# Side-chain substitutions in a minibinder against a bacterial hydrolase

The target, an alpha/beta fold hydrolase from Mammaliicoccus sciuri (possibly one domain of it): MHSNELKGIFNATGANIYYESKGNGENLLLIHAGIVDSRMWDNEFNLLSEKYRVVRFDLPGFGLSDFTEGSYNYNLIINELLIHLDIHHTHILAASFGGKIALDFYLEKPCKVSEFSAFVSSYKWLECIYFLTKL

The starting design, a 68-residue helical minibinder: IDLEEFLYGGNQRYQRQVIEYIRKTKDKKLVKEMYDFVKDDPDPIYKEIVGPIAYYLNDYELIEEILQ

The two are predicted to dock like this:
Amino acid sequence: MHSNELKGIFNATGANIYYESKGNGENLLLIHAGIVDSRMWDNEFNLLSEKYRVVRFDLPGFGLSDFTEGSYNYNLIINELLIHLDIHHTHILAASFGGKIALDFYLEKPCKVSEFSAFVSSYKWLECIYFLTKL
Amino acid sequence: IDLEEFLYGGNQRYQRQVIEYIRKTKDKKLVKEMYDFVKDDPDPIYKEIVGPIAYYLNDYELIEEILQ
Repeated sequence: MHSNELKGIFNATGANIYYESKGNGENLLLIHAGIVDSRMWDNEFNLLSEKYRVVRFDLPGFGLSDFTEGSYNYNLIINELLIHLDIHHTHILAASFGGKIALDFYLEKPCKVSEFSAFVSSYKWLECIYFLTKL
Repeated sequence: IDLEEFLYGGNQRYQRQVIEYIRKTKDKKLVKEMYDFVKDDPDPIYKEIVGPIAYYLNDYELIEEILQ
């Protein structure tokens, strides 16, 4: 049990949101693609936590997070996650649907985003990450 | 497992159940069937659904096929 791994649930505007964090240093938020959940980042969560304080979470309706009827305010959910973890600035890595969410968050609250890598298209995201795993 | 309902039906609760099945069983054959089902669809959104699922399973062979 030598890891800094934390797991938790917090309530964001009526939805319970599952999150995990691991590591120390600059903050890095991982936002998963649609259809799957935060476990798509298993490799990155473990690898990048050697250098960053890495946070991943399940978007509402995915993985272990609540599903509620109606629309979600993803910007509010992300902001409340960051407040819950006492994070003032973070890098973001996001894929597909998560990349759209990350871009919207950056445009609304740019002062909370240190550096930003988001891929809106699954093909472009898959090409980039797959190429990196070959290096 | 109903591929048309999963891929086109929009039932998020069903989709979540299917994703848990795939995670627990590592059913790469099913994911390949999903790709074959959508690969000729002119709407690229459906092709883009399978990529994240293949990555979720570390199915690099299917990833290579999708990227060709």

The site on the target included a loop bearing Ile35, Val36 and Asp37, a helical stretch from Arg39 to Glu44, a loop from Gly61 to Phe67, and the region around Trp125. The binder faced it mainly with helices 2, 4 and 5.

All structures and outcomes here were computed from models of the interface, not measured. Every substitution was made in the binder, and each variant was built on and compared with the best design so far.

## Isoleucine 19 to leucine, glutamate 20 to aspartate, tyrosine 55 to tryptophan

Ile19 rested on target Ile35, and Glu20 formed a salt bridge with target Arg39. Tyr55 lay against the target's Met40, Trp125, Leu126 and Ile129 and hydrogen-bonded to Glu44. The modelled interface deteriorated sharply, and no reliable binding arrangement emerged. Tryptophan's bulk or aspartate's shorter reach may have hurt, but the substitutions could not be separated.

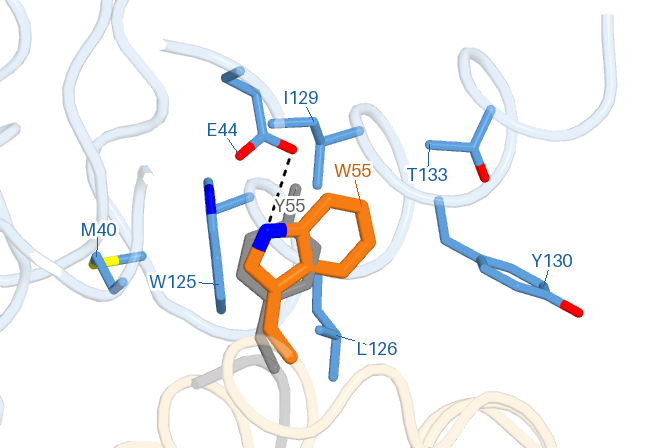
Tyrosine 55 to tryptophan near target Met40, Glu44 and Trp125, with the old side chain gray, the new one orange and target residues blue. Throughout, dashed lines are the polar contacts of just the one model drawn; the description keeps to bonds found in a majority of the models.

## Glutamine 12 to asparagine

Gln12 hydrogen-bonded to the backbone of target Gly61 and touched Phe67. The modelled interface was essentially unchanged, so the starting design stayed. Asn12 kept both interactions, suggesting that a shorter amide could do the same job.

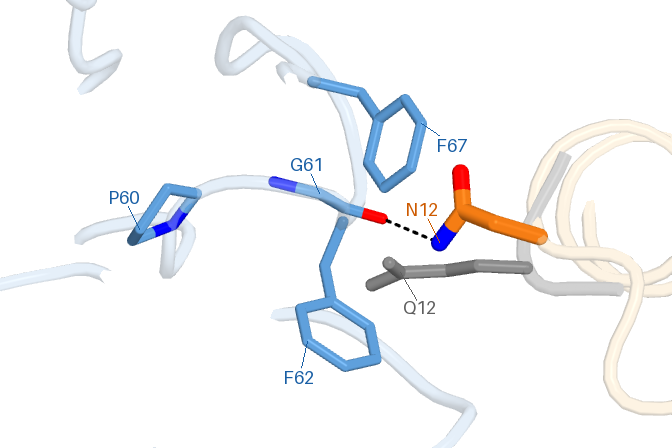
Glutamine 12 to asparagine beside target Gly61 and Phe67.

## Arginine 23 to glutamine

Arg23 formed a salt bridge with target Asp42 and lay against Arg39, despite their like charges. With glutamine, the modelled interface deteriorated. Gln23 still touched Arg39 but lost Asp42, and the smaller side chain probably offered too little in exchange.

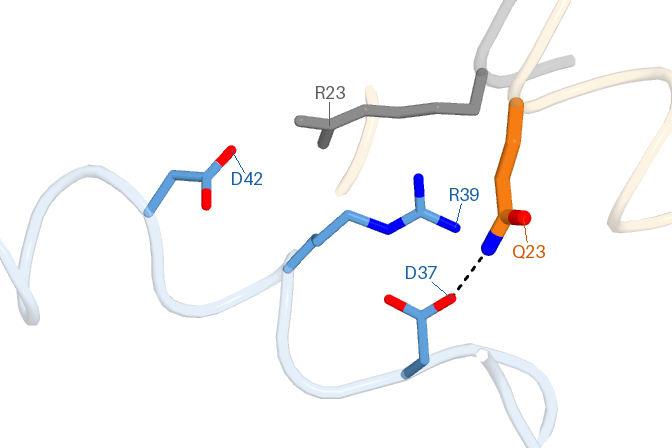
Arginine 23 to glutamine near target Arg39 and Asp42.

## Glutamine 12 to glutamate, glutamate 20 to isoleucine, isoleucine 49 to glutamine, tyrosine 55 to histidine

On the target, Gln12 bonded to Gly61, Glu20 paired with Arg39, Ile49 grazed Ile35, and Tyr55 covered Met40 and Trp125. A large deterioration of the modelled interface followed, leaving the binder's placement uncertain. Removing a salt bridge and putting a smaller, more polar ring on a hydrophobic patch were both plausible causes.

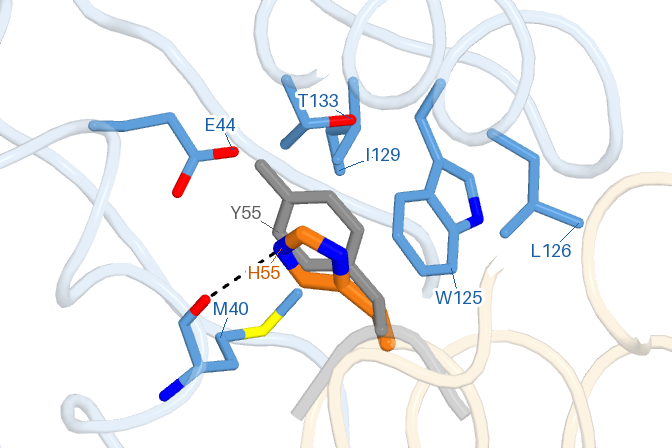
Tyrosine 55 to histidine near target Met40, Glu44 and Trp125.

## Glutamine 15 to arginine, tyrosine 55 to phenylalanine, tyrosine 56 to leucine, glutamate 64 to methionine

Gln15 touched target Ile35, and Tyr55 bonded to target Glu44. Tyr56 spanned the target's Val36, Asp37, Arg39 and Met40, while Glu64 engaged its Tyr130 and Lys134. The modelled interface deteriorated greatly and yielded no dependable structure. Leucine may have covered too little of the surface under position 56, although it was not tested alone.

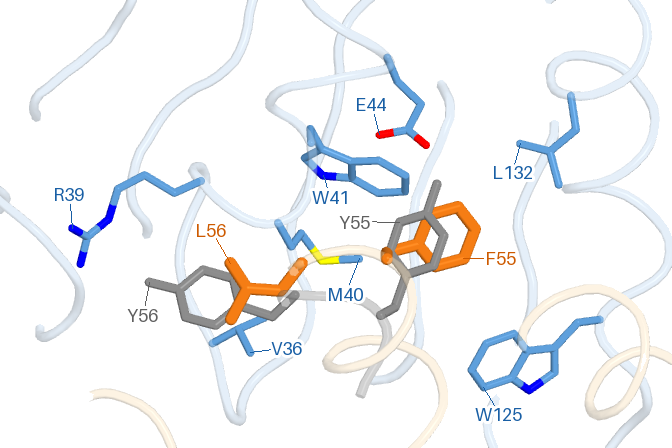
Tyrosine 55 to phenylalanine and tyrosine 56 to leucine near target Val36, Arg39, Met40 and Trp125.

## Proline 52 to aspartate

Pro52, in helix 4, sat against the target's Ala33, Val36 and Trp125. The modelled interface improved, and this variant became the best design so far. Asp52 retained only Ala33, and binder Ile63 lost target Leu126, so the contacts did not explain the gain. Proline lacks the backbone NH used in helical hydrogen bonding, and replacing it may have let the helix settle differently.

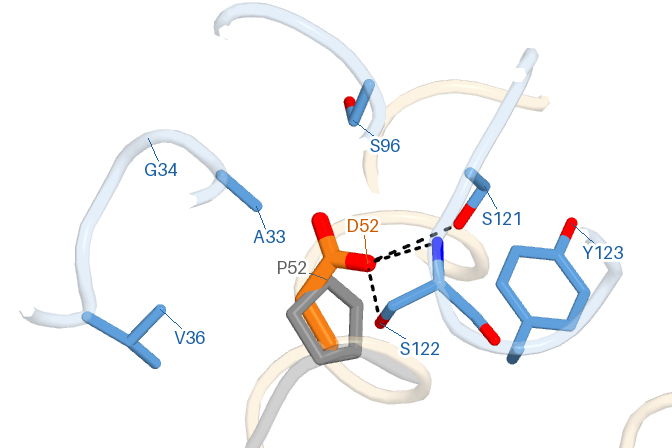
Proline 52 to aspartate near target Ala33, Val36 and Ser96.

## Isoleucine 19 to glutamine, lysine 47 to glutamate, tyrosine 56 to tryptophan

Ile19 now touched target Ile35 and Val36, while Lys47 had no consistent partner. Tyr56 hydrogen-bonded to target Asp37 and Arg39. Here the modelled interface deteriorated severely, and the binder could not be placed with confidence. A polar amide on hydrophobic residues, or an oversized ring at 56, could have been responsible.

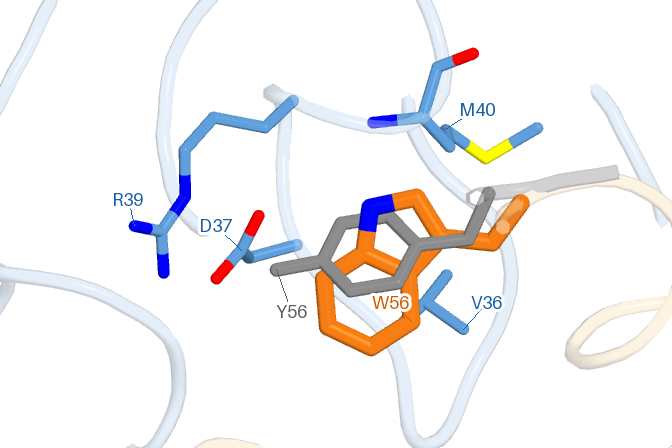
Tyrosine 56 to tryptophan beside target Val36, Asp37, Arg39 and Met40.

## Phenylalanine 6 to leucine, isoleucine 53 to leucine, tyrosine 55 to valine, leucine 67 to methionine

Phe6 and Ile53 both leaned on target Ile35. Tyr55 met the target's Met40, Glu44 and Trp125, and Leu67 its Tyr123 and Glu127. The modelled interface deteriorated markedly, with no trustworthy arrangement. All the new side chains were hydrophobic, so shape and size probably mattered, perhaps especially valine's short reach.

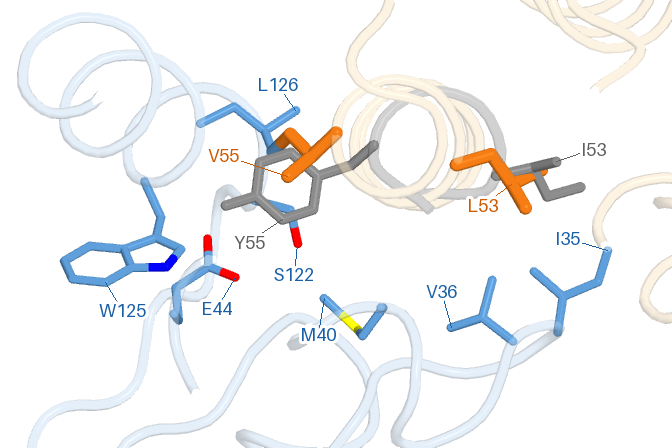
Tyrosine 55 to valine and isoleucine 53 to leucine near target Ile35, Met40 and Trp125.

## Tyrosine 60 to phenylalanine

In the best design so far, Tyr60 hydrogen-bonded to target Asn43. The modelled interface held roughly steady, and the substitution was not kept. Phe60 lay against target Tyr130 instead, so the bond was apparently dispensable or offset by ring packing.

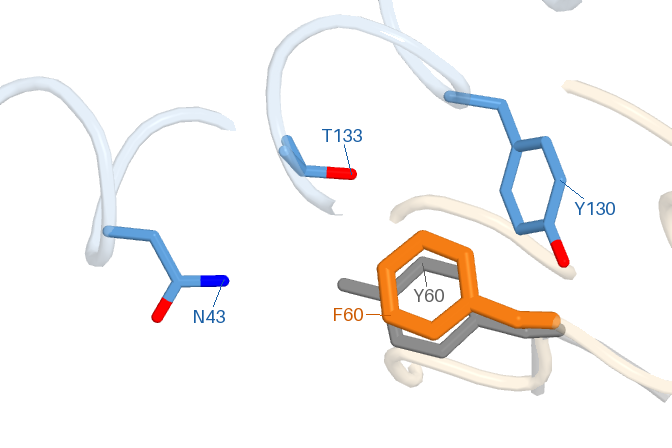
Tyrosine 60 to phenylalanine near target Asn43 and Tyr130.

## Arginine 16 to alanine

Arg16 ran along target Gly61 to Gly63 and hydrogen-bonded to the backbone of Gly63 and Ser65. The substitution made the modelled interface deteriorate. Ala16 had no lasting contact with the target. Arginine's long chain and hydrogen-bond donors probably suited this loop's exposed backbone in a way that a methyl group could not.

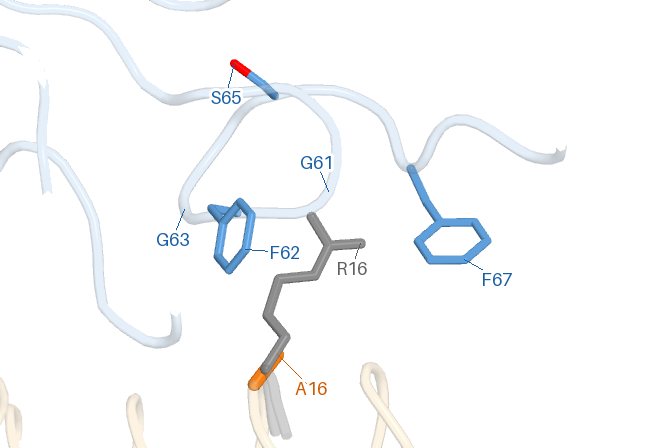
Arginine 16 to alanine beside target Gly61, Phe62, Gly63 and Ser65.

## Arginine 16 to tryptophan, isoleucine 19 to leucine, arginine 23 to glutamine, glycine 51 to aspartate

Arg16 held the target's Gly63 loop, Ile19 its Ile35 and Val36, and Arg23 its Asp42. Gly51 had no regular partner. The modelled interface deteriorated heavily, and no credible complex was predicted. Replacing either arginine alone had already been costly, so their joint loss likely contributed.

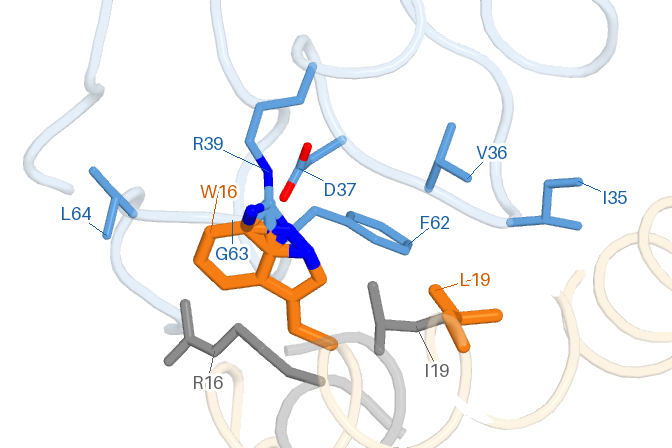
Arginine 16 to tryptophan and isoleucine 19 to leucine near target Ile35, Val36, Phe62 and Gly63.

## Arginine 13 to tyrosine, glutamate 20 to glutamine, glutamate 48 to asparagine

Arg13 touched target Phe67, Glu20 paired with target Arg39, and Glu48 rested on target Tyr123. Together, the substitutions made the modelled interface deteriorate. Asn48 gained target Ser121 and a hydrogen bond to Tyr123, but Tyr13 only brushed Phe67 and Gln20 only skimmed Gly63. Losing the salt bridge may have outweighed the additions.

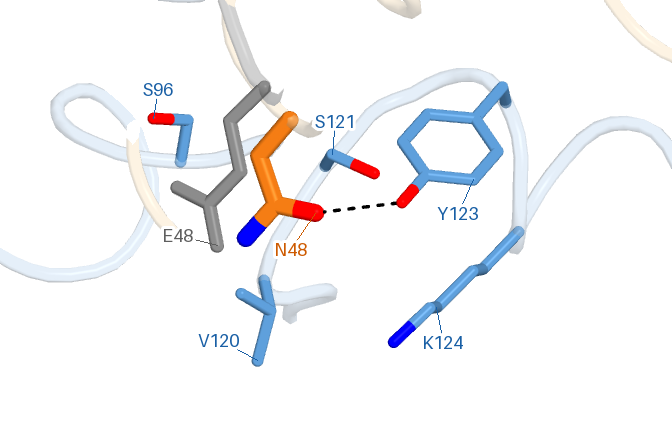
Glutamate 48 to asparagine near target Ser121 and Tyr123.

## Glutamine 12 to glutamate, arginine 23 to tryptophan, tyrosine 60 to phenylalanine

Gln12 touched target Gly61 and Phe67 and now bonded to Tyr72. Arg23 paired with target Asp42, and Tyr60 bonded to target Asn43. The modelled interface stayed about level, and none of these substitutions was carried forward. Glu12 kept only Phe67, Trp23 only Arg39, and Phe60 had no stable contact. A broad ring against Arg39 may have compensated for the missing salt bridge.

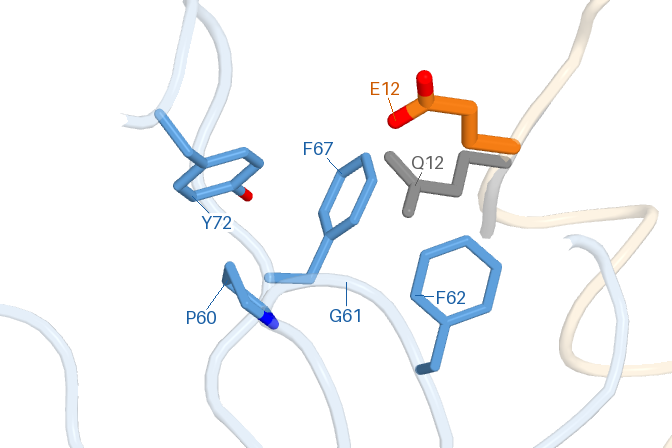
Glutamine 12 to glutamate near target Gly61, Phe67 and Tyr72.

## Glutamine 12 to asparagine, arginine 23 to tyrosine, tyrosine 56 to phenylalanine, leucine 67 to tryptophan

On the target, Gln12 bonded to Tyr72, Arg23 paired with Asp42, Tyr56 bonded to Asp37 and Arg39, and Leu67 touched Tyr123 and Glu127. The modelled interface improved, making this the best design so far.

Asn12 bonded to the Gly61 backbone, and Trp67 touched Tyr123. Phe56 kept the old ring's packing without its hydrogen bonds. Tyr23 lay against Arg39 and bonded to Asp42, plausibly serving both without charge repulsion, though no single substitution could be credited.

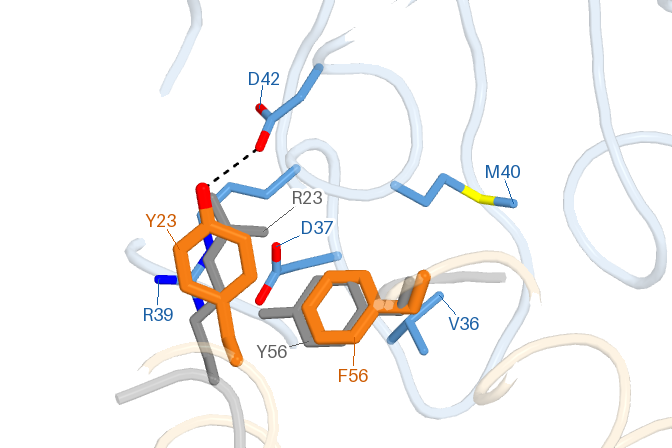
Tyrosine 56 to phenylalanine and arginine 23 to tyrosine near target Asp37, Arg39, Met40 and Asp42.

## Isoleucine 49 to glutamine, tyrosine 55 to phenylalanine, asparagine 58 to arginine

Ile49 touched target Ile35, and Asn58 bonded to target Asn43. Tyr55 covered the target's Met40 and Trp125 and bonded to Glu44 and Trp125. This combination improved the modelled interface and became the best design so far.

Gln49 still touched Ile35, and Phe55 stayed on Met40 and Trp125. Arg58 lay against Asn43, bonded to the Met40 backbone and formed a salt bridge with Glu44. It may have taken over Glu44 from the lost hydroxyl, which could explain why Phe55 was accommodated here but appeared in a much poorer variant earlier.

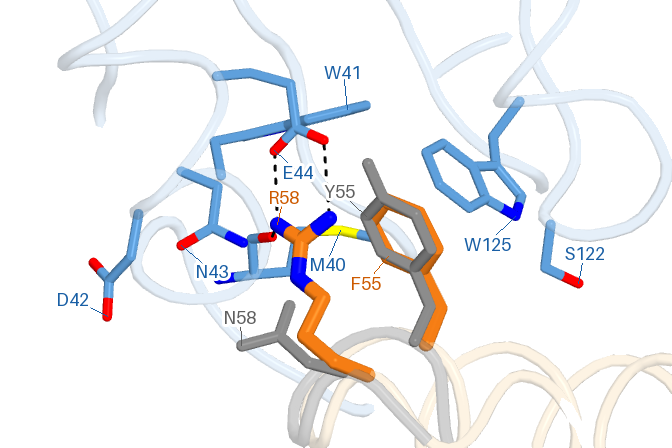
Tyrosine 55 to phenylalanine and asparagine 58 to arginine near target Met40, Asn43, Glu44 and Trp125.

## Asparagine 12 to proline, phenylalanine 56 to tyrosine, tryptophan 67 to leucine

Asn12 bonded to target Gly61, Phe56 spanned target Val36 to Met40, and Trp67 only grazed target Ser122 and Tyr123. The modelled interface deteriorated. Tyr56 recovered its hydrogen bonds, and Leu67 reached target Leu126, Glu127 and Tyr130, but Pro12 lost Gly61 and binder Glu48 lost target Ser96. Those losses, or proline's strain on helix 2, may have outweighed the gains.

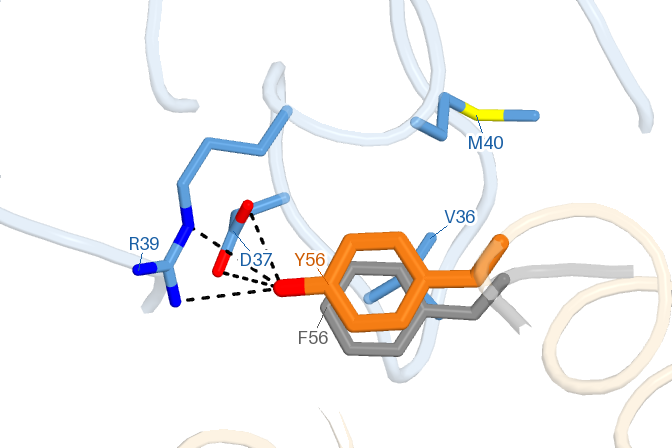
Phenylalanine 56 to tyrosine beside target Val36, Asp37, Arg39 and Met40.

## The final design

The best design overall: IDLEEFLYGGNNRYQRQVIEYIYKTKDKKLVKEMYDFVKDDPDPIYKEQVGDIAFFLRDYELIEEIWQ

It carried Asn12, Tyr23, Gln49, Asp52, Phe55, Phe56, Arg58 and Trp67. Its modelled interface was confidently predicted and greatly improved over the start.

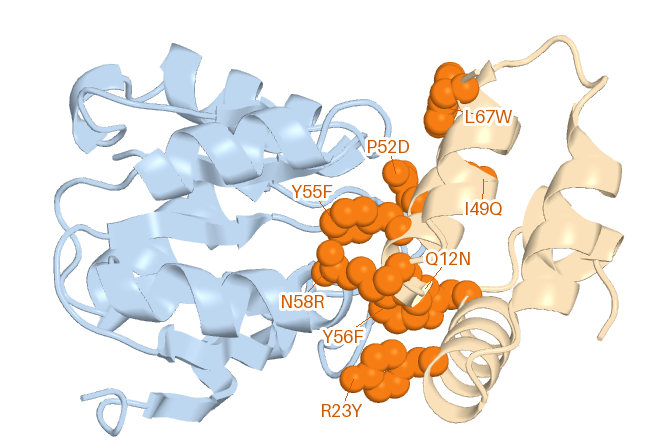
The final complex, with the target pale blue, the binder pale orange and side chains that differ from the start as orange spheres.

## What this target wants from a binder

The predictions favored hydrophobic side chains at binder positions 6, 19 and 53 around target Ile35. They also favored six-membered aromatic rings at 55, against Met40 and Trp125, and at 56, across Val36 to Met40. Other residues at these positions appeared only in much poorer variants, always alongside additional substitutions.

Around this core, the models favored binder Arg16 and an amide at 12 for the target's Gly61 to Ser65 backbone. Binder Glu20 suited target Arg39, Tyr23 suited Arg39 and Asp42, and Arg58 suited Glu44. Aspartate was preferred to proline at 52 and, in the final model, joined binder Glu48 in hydrogen-bonding to target Ser96.

The clearest substitutions to avoid, by prediction, were alanine at 16 and glutamine at 23. Removing the charge at 20 and placing proline at 12 were also suspect, though neither was tested alone.